A nanobody against a PemK/MazF family toxin

The target is a PemK/MazF family toxin from a type II toxin-antitoxin system of Nitrososphaerota. The site is a mostly helical surface, with a nonpolar patch bordered by charged side chains, loops and a short stretch of strand.

Target sequence: MIADQGMVDKTFKSQSGRNFVIKYVPVSNGCIILISEDSDQIGAISVSISSSNKSNTAKVIPSKYDSIFINTISEMVSRMKNGICITSLYSLKQLTLDDMKIIMDQIRDLIRT

Starting nanobody sequence: QVQLQESGGGLVQAGGSLRLSCAASEHTRGIFAMGWFRQAPGKEREFVAAITVLLDETYYADSVKGRFTISRDNAKRTQYLQMSSLKPEDTAVYYCAAANRYLIEGDPGDVDYWGQGTQVTVSS

A model of the two together, with the target as the first chain:
Amino acid sequence: MIADQGMVDKTFKSQSGRNFVIKYVPVSNGCIILISEDSDQIGAISVSISSSNKSNTAKVIPSKYDSIFINTISEMVSRMKNGICITSLYSLKQLTLDDMKIIMDQIRDLIRT
Amino acid sequence: QVQLQESGGGLVQAGGSLRLSCAASEHTRGIFAMGWFRQAPGKEREFVAAITVLLDETYYADSVKGRFTISRDNAKRTQYLQMSSLKPEDTAVYYCAAANRYLIEGDPGDVDYWGQGTQVTVSS
Repeated sequence: MIADQGMVDKTFKSQSGRNFVIKYVPVSNGCIILISEDSDQIGAISVSISSSNKSNTAKVIPSKYDSIFINTISEMVSRMKNGICITSLYSLKQLTLDDMKIIMDQIRDLIRT
Repeated sequence: QVQLQESGGGLVQAGGSLRLSCAASEHTRGIFAMGWFRQAPGKEREFVAAITVLLDETYYADSVKGRFTISRDNAKRTQYLQMSSLKPEDTAVYYCAAANRYLIEGDPGDVDYWGQGTQVTVSS
């Protein structure tokens, strides 16, 4: 029993030793991406929608330090899906560049399958 | 506030090569793409190339694909545009760009920080 229908989990550790979980919920017109550190919580939220022309992003719940990163994820994924992307990030503290790189790499892997 | 400084522009013969550099004044965790745009006299600023900061994915305008290569050196906070097989139509002011988003579509409206520009002139 390794796959949940309609949701995919990834657990990984960054080089700083921080533990992250990404939950990916694809739907017909987009997806939901939940990123959390250690505990399974909703944090800052960004929503993007893309059509064949352009994307638009709404900041729903800003992050003190990482709002631009969350928005970047939503926009990238919404463009690749040509649809809606809802992204949540819960972290215990500000992300380092290494944390962001690993999270982005895992997201790219998830959405390409 | 990020400041971008270009260098490496100049005069070069058609068929020649030139490398542009762009150094950022500081590391910033809000920059997720860097790139180059160019503007010929009387024309709109147009996309040339972009590179993503986290995964180093590259994107090119069709007019330069196969001739130009964008790269980064994170330790030096510097990006590079290697230009080869230069043509007179490549003559323009080249602007370094950085953005708080990916520049996948190459829209200058998505750029958050601009350099001052460096002139590249390709003679016949």

All structures and binding effects described here are computed, and none is measured in a laboratory. Numbering is sequential along each chain and follows no antibody scheme. Residues belong to the binder unless marked as the target's.

In the starting design, F32 in CDR1 and L54 and L55 in CDR2 cover the patch around target I68, F69, M100 and M104. From CDR3, Y102 lies against target T72 and M76. Salt bridges join R29 to target D66, E57 to target R108 and R112, R101 to target E75, and D110 to target R79. Each variant is made from the best design so far, called the reference.

1. Engineered into the starting design, G30->L, A33->G, V53->I and N100->K greatly tighten predicted binding. In CDR1, leucine supplies a nonpolar side chain against target I68, which glycine only grazes. K100 in CDR3 also rests on target I68 but lacks the backbone hydrogen bond from N100 to target T72. G33 and I53 make no lasting contact. Elsewhere, I104 meets target R79 and E105 hydrogen-bonds to target S55, while D110 loses its salt bridge. Fuller packing and an adjusted CDR3 may both contribute. All four edits are carried forward in the new reference.

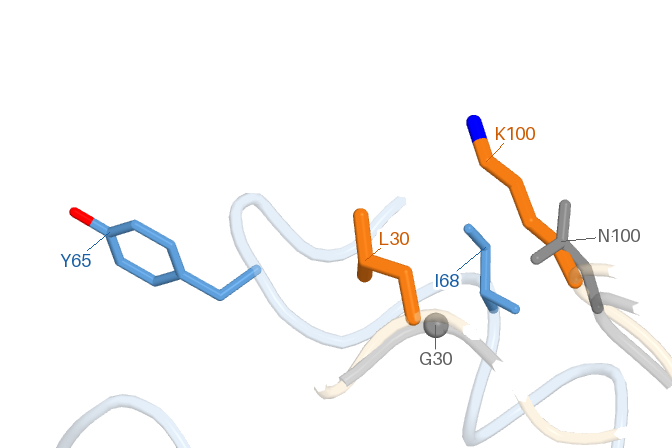
N100->K and G30->L beside target Y65 and I68, with old side chains in gray, new ones in orange and target residues in blue. In every panel, a dashed line is a polar contact in that particular model; some don't hold up in repeat predictions, and the text doesn't count them.

2. Compared with the reference, the binder carrying R29->S, L54->A, L55->F and I104->V shows a large loss of predicted affinity. No reliable complex emerges, so any explanation rests on the former contacts. Serine is probably too short to replace the arginine at target D66, and alanine would cover less of target F69, M100, K101 and M104 than L54 does.

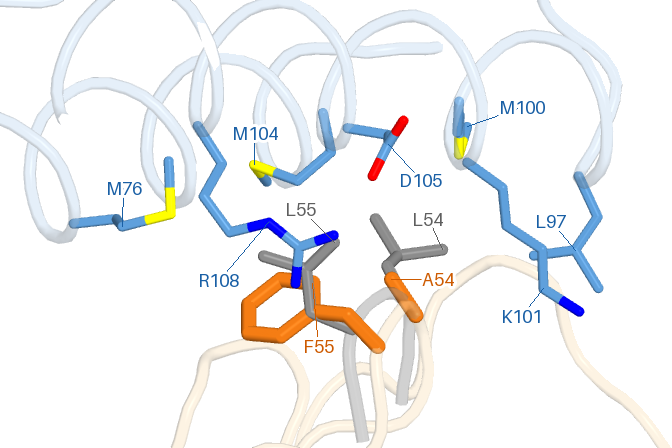
L55->F and L54->A, overlaid on the reference pose, near target M100, K101, M104, D105 and R108.

3. The variant with R29->Q and E105->T is predicted to bind far worse. In the reference, R29 pairs with target D66 and hydrogen-bonds to the backbone of target Y65 and L95, while E105 engages target S55 and R79. Both replacements are polar but uncharged. The variant's placement is uncertain, but the loss of these charge pairs is a plausible cause.

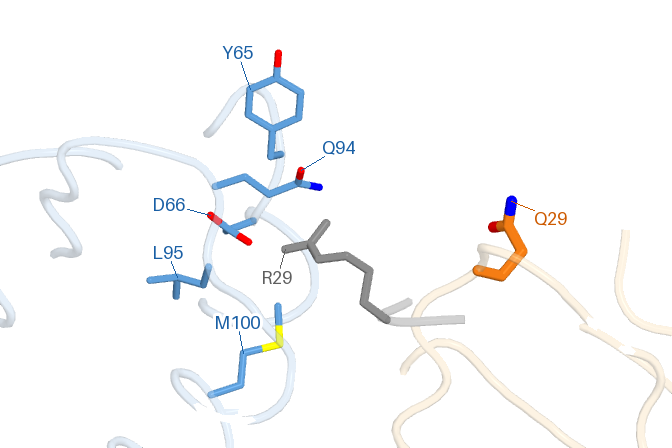
R29->Q, overlaid on the reference pose, near target Y65, D66, Q94 and L95.

4. Introduced into the reference, R29->S, F32->L, L55->P and R101->L greatly loosen predicted binding. The model finds no convincing fit. The edits remove the charge facing target D66 and the aromatic ring lying on target I68, F69, T72 and M100, and proline may distort CDR2. R101 only brushes target E75 in this reference, so it has less contact to lose.

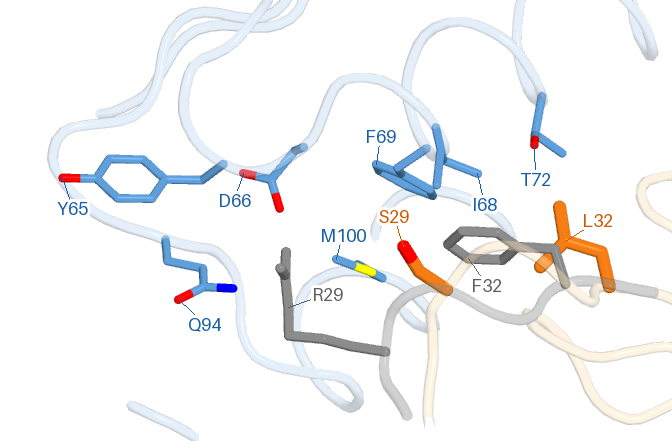
R29->S and F32->L with target D66, I68, F69, T72 and M100.

5. Relative to the reference, the binder carrying F32->S, L54->N, L55->D and I104->V shows a steep drop in computed affinity. Its new contacts cannot be assigned. Polar groups replace the side chains covering the nonpolar patch, where they would probably shed water with little in return. An aspartate at 55 might also repel target D105.

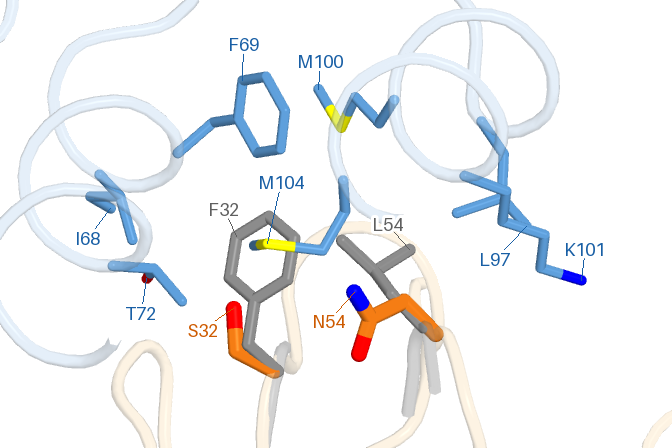
L54->N and F32->S, overlaid on the reference pose, near target I68, F69, M100 and M104.

6. The variant with R29->K, L54->K, Y102->W and I104->F is expected to bind much worse. Its bound geometry is unresolved. Lysine keeps the charge at 29 but lacks arginine's broad array of hydrogen-bond donors, and at 54 it would bring a positive charge to the patch, beside target K101. The larger CDR3 rings may also crowd target T72 and R79.

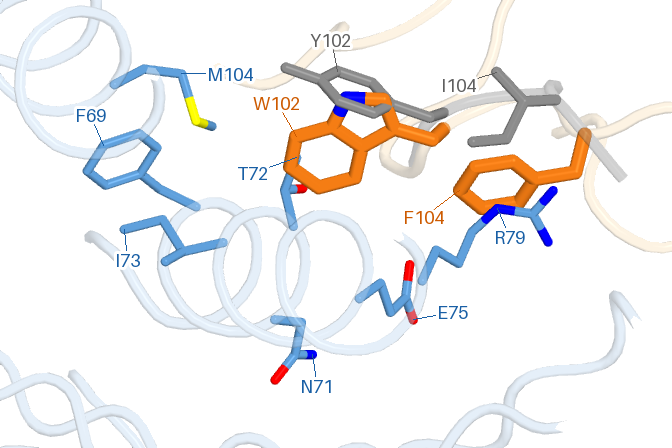
Y102->W and I104->F, overlaid on the reference pose, near target T72, E75 and R79.

7. Built into the reference, F32->L, L55->Y, R101->K and E105->D sharply weaken modelled binding. Several of these edits look conservative, yet the binder cannot be placed reliably. Shape and reach may be at issue: leucine lacks the flat face of F32, tyrosine adds bulk where L55 meets target M104, D105 and R108, and aspartate may fall short of target S55.

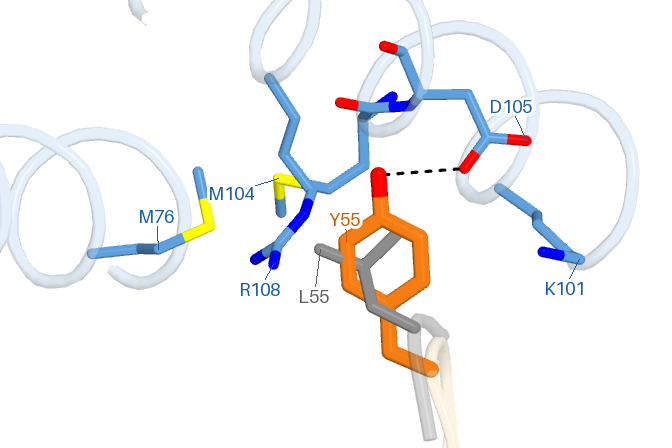
L55->Y with target M76, K101, M104, D105 and R108.

8. In comparison to the reference, the binder carrying R29->Y, L30->Y, L54->Y and Y102->M shows a large loss of predicted affinity. No trustworthy structure shows why. Tyrosine cannot keep the salt bridge to target D66, and it may fit poorly where the leucines meet target I68 and F69. Methionine removes the ring from target T72 and M76.

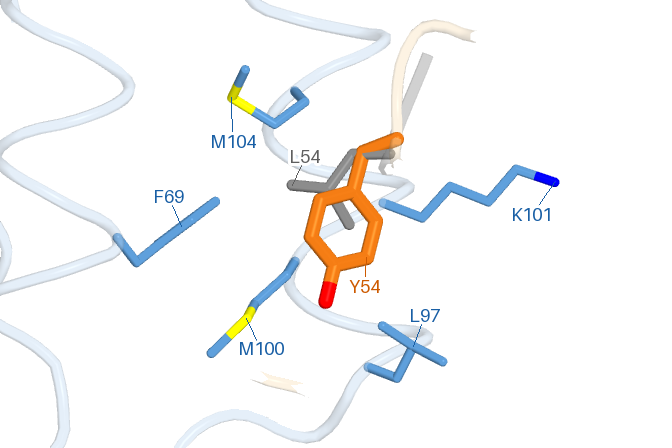
L54->Y with target F69, L97, M100, K101 and M104.

9. The variant with K100->R and R101->E is computed to bind far worse. In the reference, K100 leans on target I68 and R101 makes only glancing contact with target E75. Reversing the charge at 101 could set up repulsion there, but these modest contacts do not fully explain the loss, and the variant's own pose is uncertain.

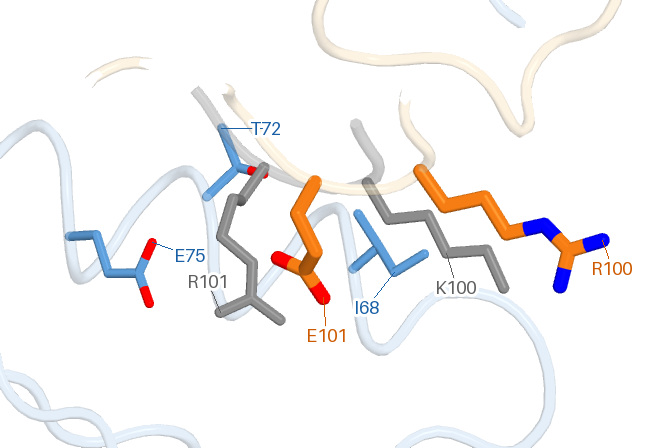
R101->E and K100->R with target I68, T72 and E75.

10. Engineered into the reference, F32->D, E57->Y, I104->L and E105->T greatly loosen predicted binding. The modelled complex is too doubtful to interpret. Judging from the reference, aspartate would put a charge on the nonpolar patch, tyrosine would forfeit the salt bridges to target R108 and R112, and threonine would give up the pairing with target R79.

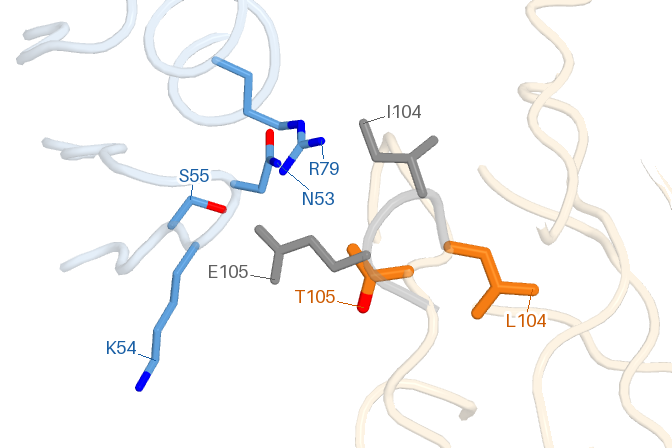
E105->T and I104->L, overlaid on the reference pose, near target N53, K54, S55 and R79.

11. Compared with the reference, the binder carrying K100->H and Y102->E shows a large gain in predicted affinity. Histidine keeps the contact with target I68. Glutamate leaves target M76, stays against target T72 and forms a salt bridge with target R79, taking over that partner from E105. R101 gains a hydrogen bond to the backbone of target S55 and pairs with target E75. This reorganized polar network plausibly outweighs a new like-charge approach between framework R72 and target K101, although neither edit is tested alone. Both are carried forward in the new reference.

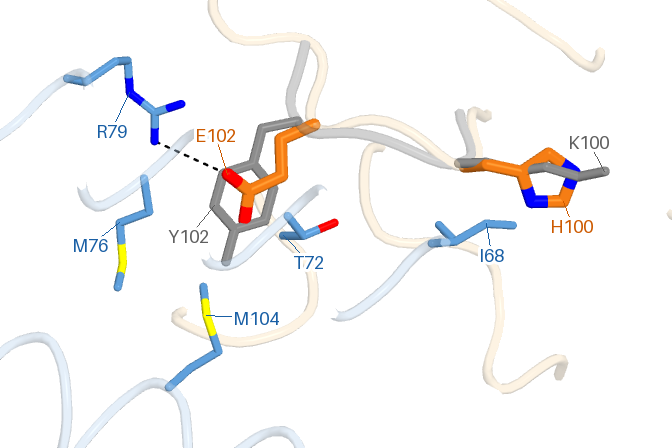
Y102->E and K100->H with target I68, T72, M76 and R79.

12. The variant with L55->M, H100->R, E102->Y and E105->D is predicted to bind much worse. Methionine keeps target M104 and R108 but loses target D105, while arginine still touches target I68. Tyrosine trades the salt bridge for packing on target M76. The shorter acid at 105 picks up target R79, but it leaves target S55 and sits near the like charge of target E75. R101 also releases target S55, suggesting that a disturbed CDR3 network contributes to the loss.

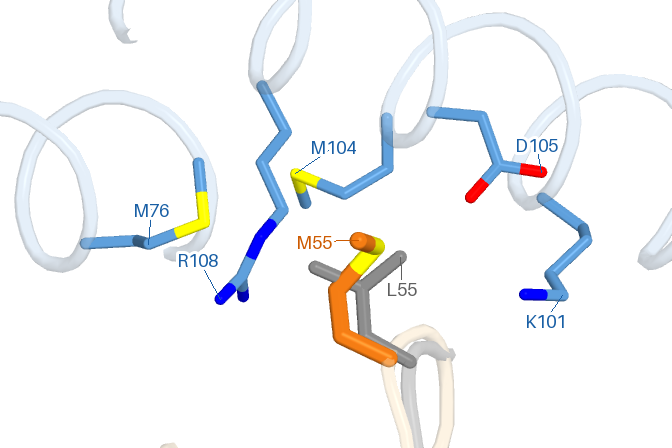
L55->M with target M76, K101, M104, D105 and R108.

13. Introduced into the reference, H100->T and E105->H loosen predicted binding. Threonine maintains the packing on target I68. Histidine at 105 hydrogen-bonds to the backbone of target N53, in place of the glutamate's contacts with target K54 and S55, and R101 loses its bond to target S55. The new hydrogen bond apparently does not make up for the lost hold on the strand.

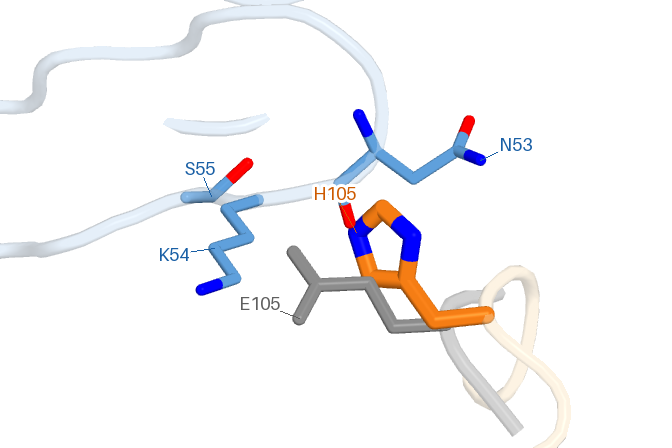
E105->H with target N53, K54 and S55.

14. Relative to the reference, the binder carrying R101->K and E102->Y shows a large loss of computed affinity. Lysine preserves the salt bridge to target E75 but not the hydrogen bond to target S55. Tyrosine touches target T72 without pairing with target R79. E105 resumes that pairing and comes away from target K54. As in variant 12, an acid at 105 seems an inadequate substitute for one at 102, though the accompanying edits cloud the comparison.

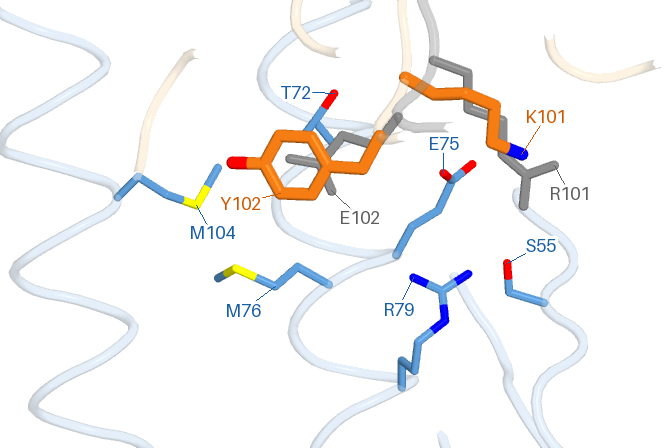
E102->Y and R101->K with target S55, T72, E75 and R79.

15. The variant with L55->P and E102->T is expected to bind far worse. It settles into no dependable pose. Threonine cannot form a salt bridge with target R79, and proline may bend CDR2 while removing the leucine that lies along target M104, D105 and R108.

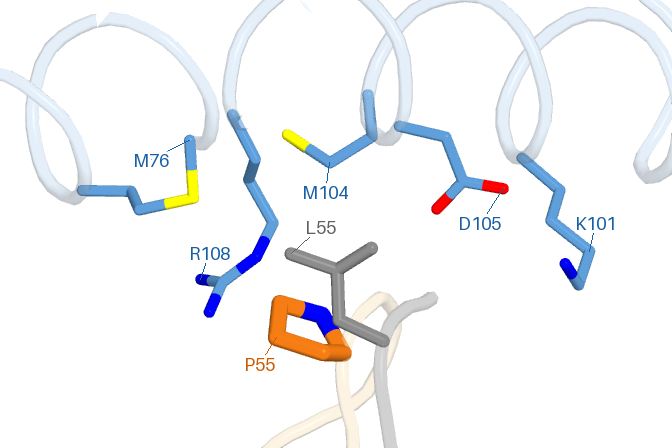
L55->P with target M76, K101, M104, D105 and R108.

16. Built into the reference, F32->L, H100->A, R101->F and E105->Y sharply weaken modelled binding. The new interface cannot be defined with confidence. Smaller side chains at 32 and 100 would cover less of target I68, and aromatic rings would replace the charged residues that hold target S55 and E75, so both packing and polar contacts probably suffer.

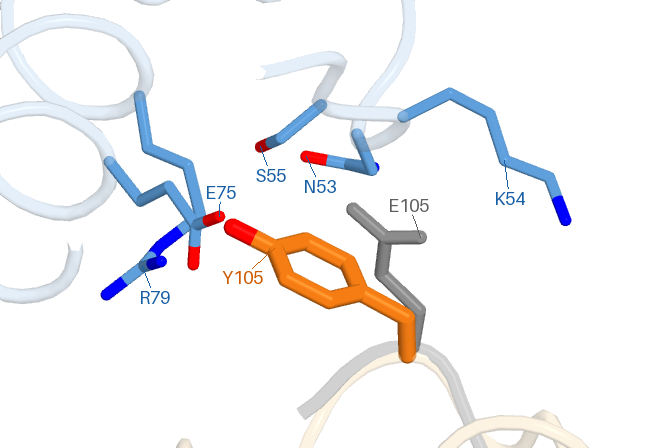
E105->Y, overlaid on the reference pose, near target N53, K54, S55, E75 and R79.

The best design overall is variant 11, which is predicted to bind far better than the start. It carries G30->L, A33->G, V53->I, N100->H and Y102->E.

Final sequence: QVQLQESGGGLVQAGGSLRLSCAASEHTRLIFGMGWFRQAPGKEREFVAAITILLDETYYADSVKGRFTISRDNAKRTQYLQMSSLKPEDTAVYYCAAAHRELIEGDPGDVDYWGQGTQVTVSS

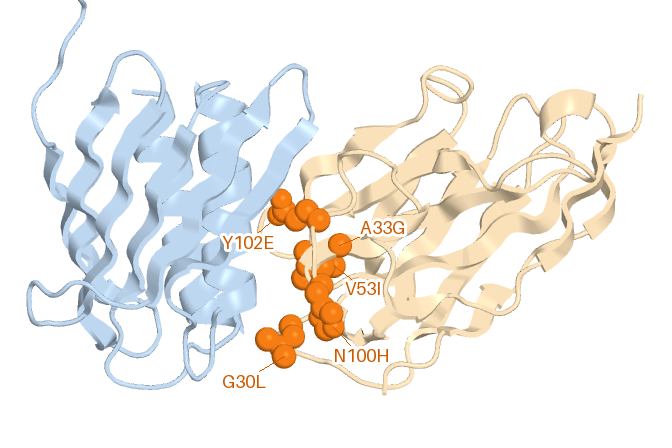
The whole final complex, with the target in pale blue, the binder in pale orange and side chains that differ from the start as orange spheres.

The predictions favor a hydrophobic center with a charge-matched rim. At the center, an aromatic F32 and leucines at 30, 54 and 55 cover target I68, F69, M100 and M104, with H100 alongside. At the rim, arginines at 29 and 101 combine salt bridges to target D66 and E75 with hydrogen bonds to the target backbone. Glutamates at 57 and 102 pair with target R108 and R79, I104 also rests on the latter, and a glutamate at 105 reaches target S55.

The predictions disfavor variants that put polar or charged groups on the patch, proline or bulky rings at 54 or 55, or neutral or reversed charges at the paired rim positions. Even swaps of arginine for lysine or glutamate for aspartate at these positions appear only in variants with weaker predicted binding. Because every variant combines edits, these preferences describe a set of contacts more securely than any single residue.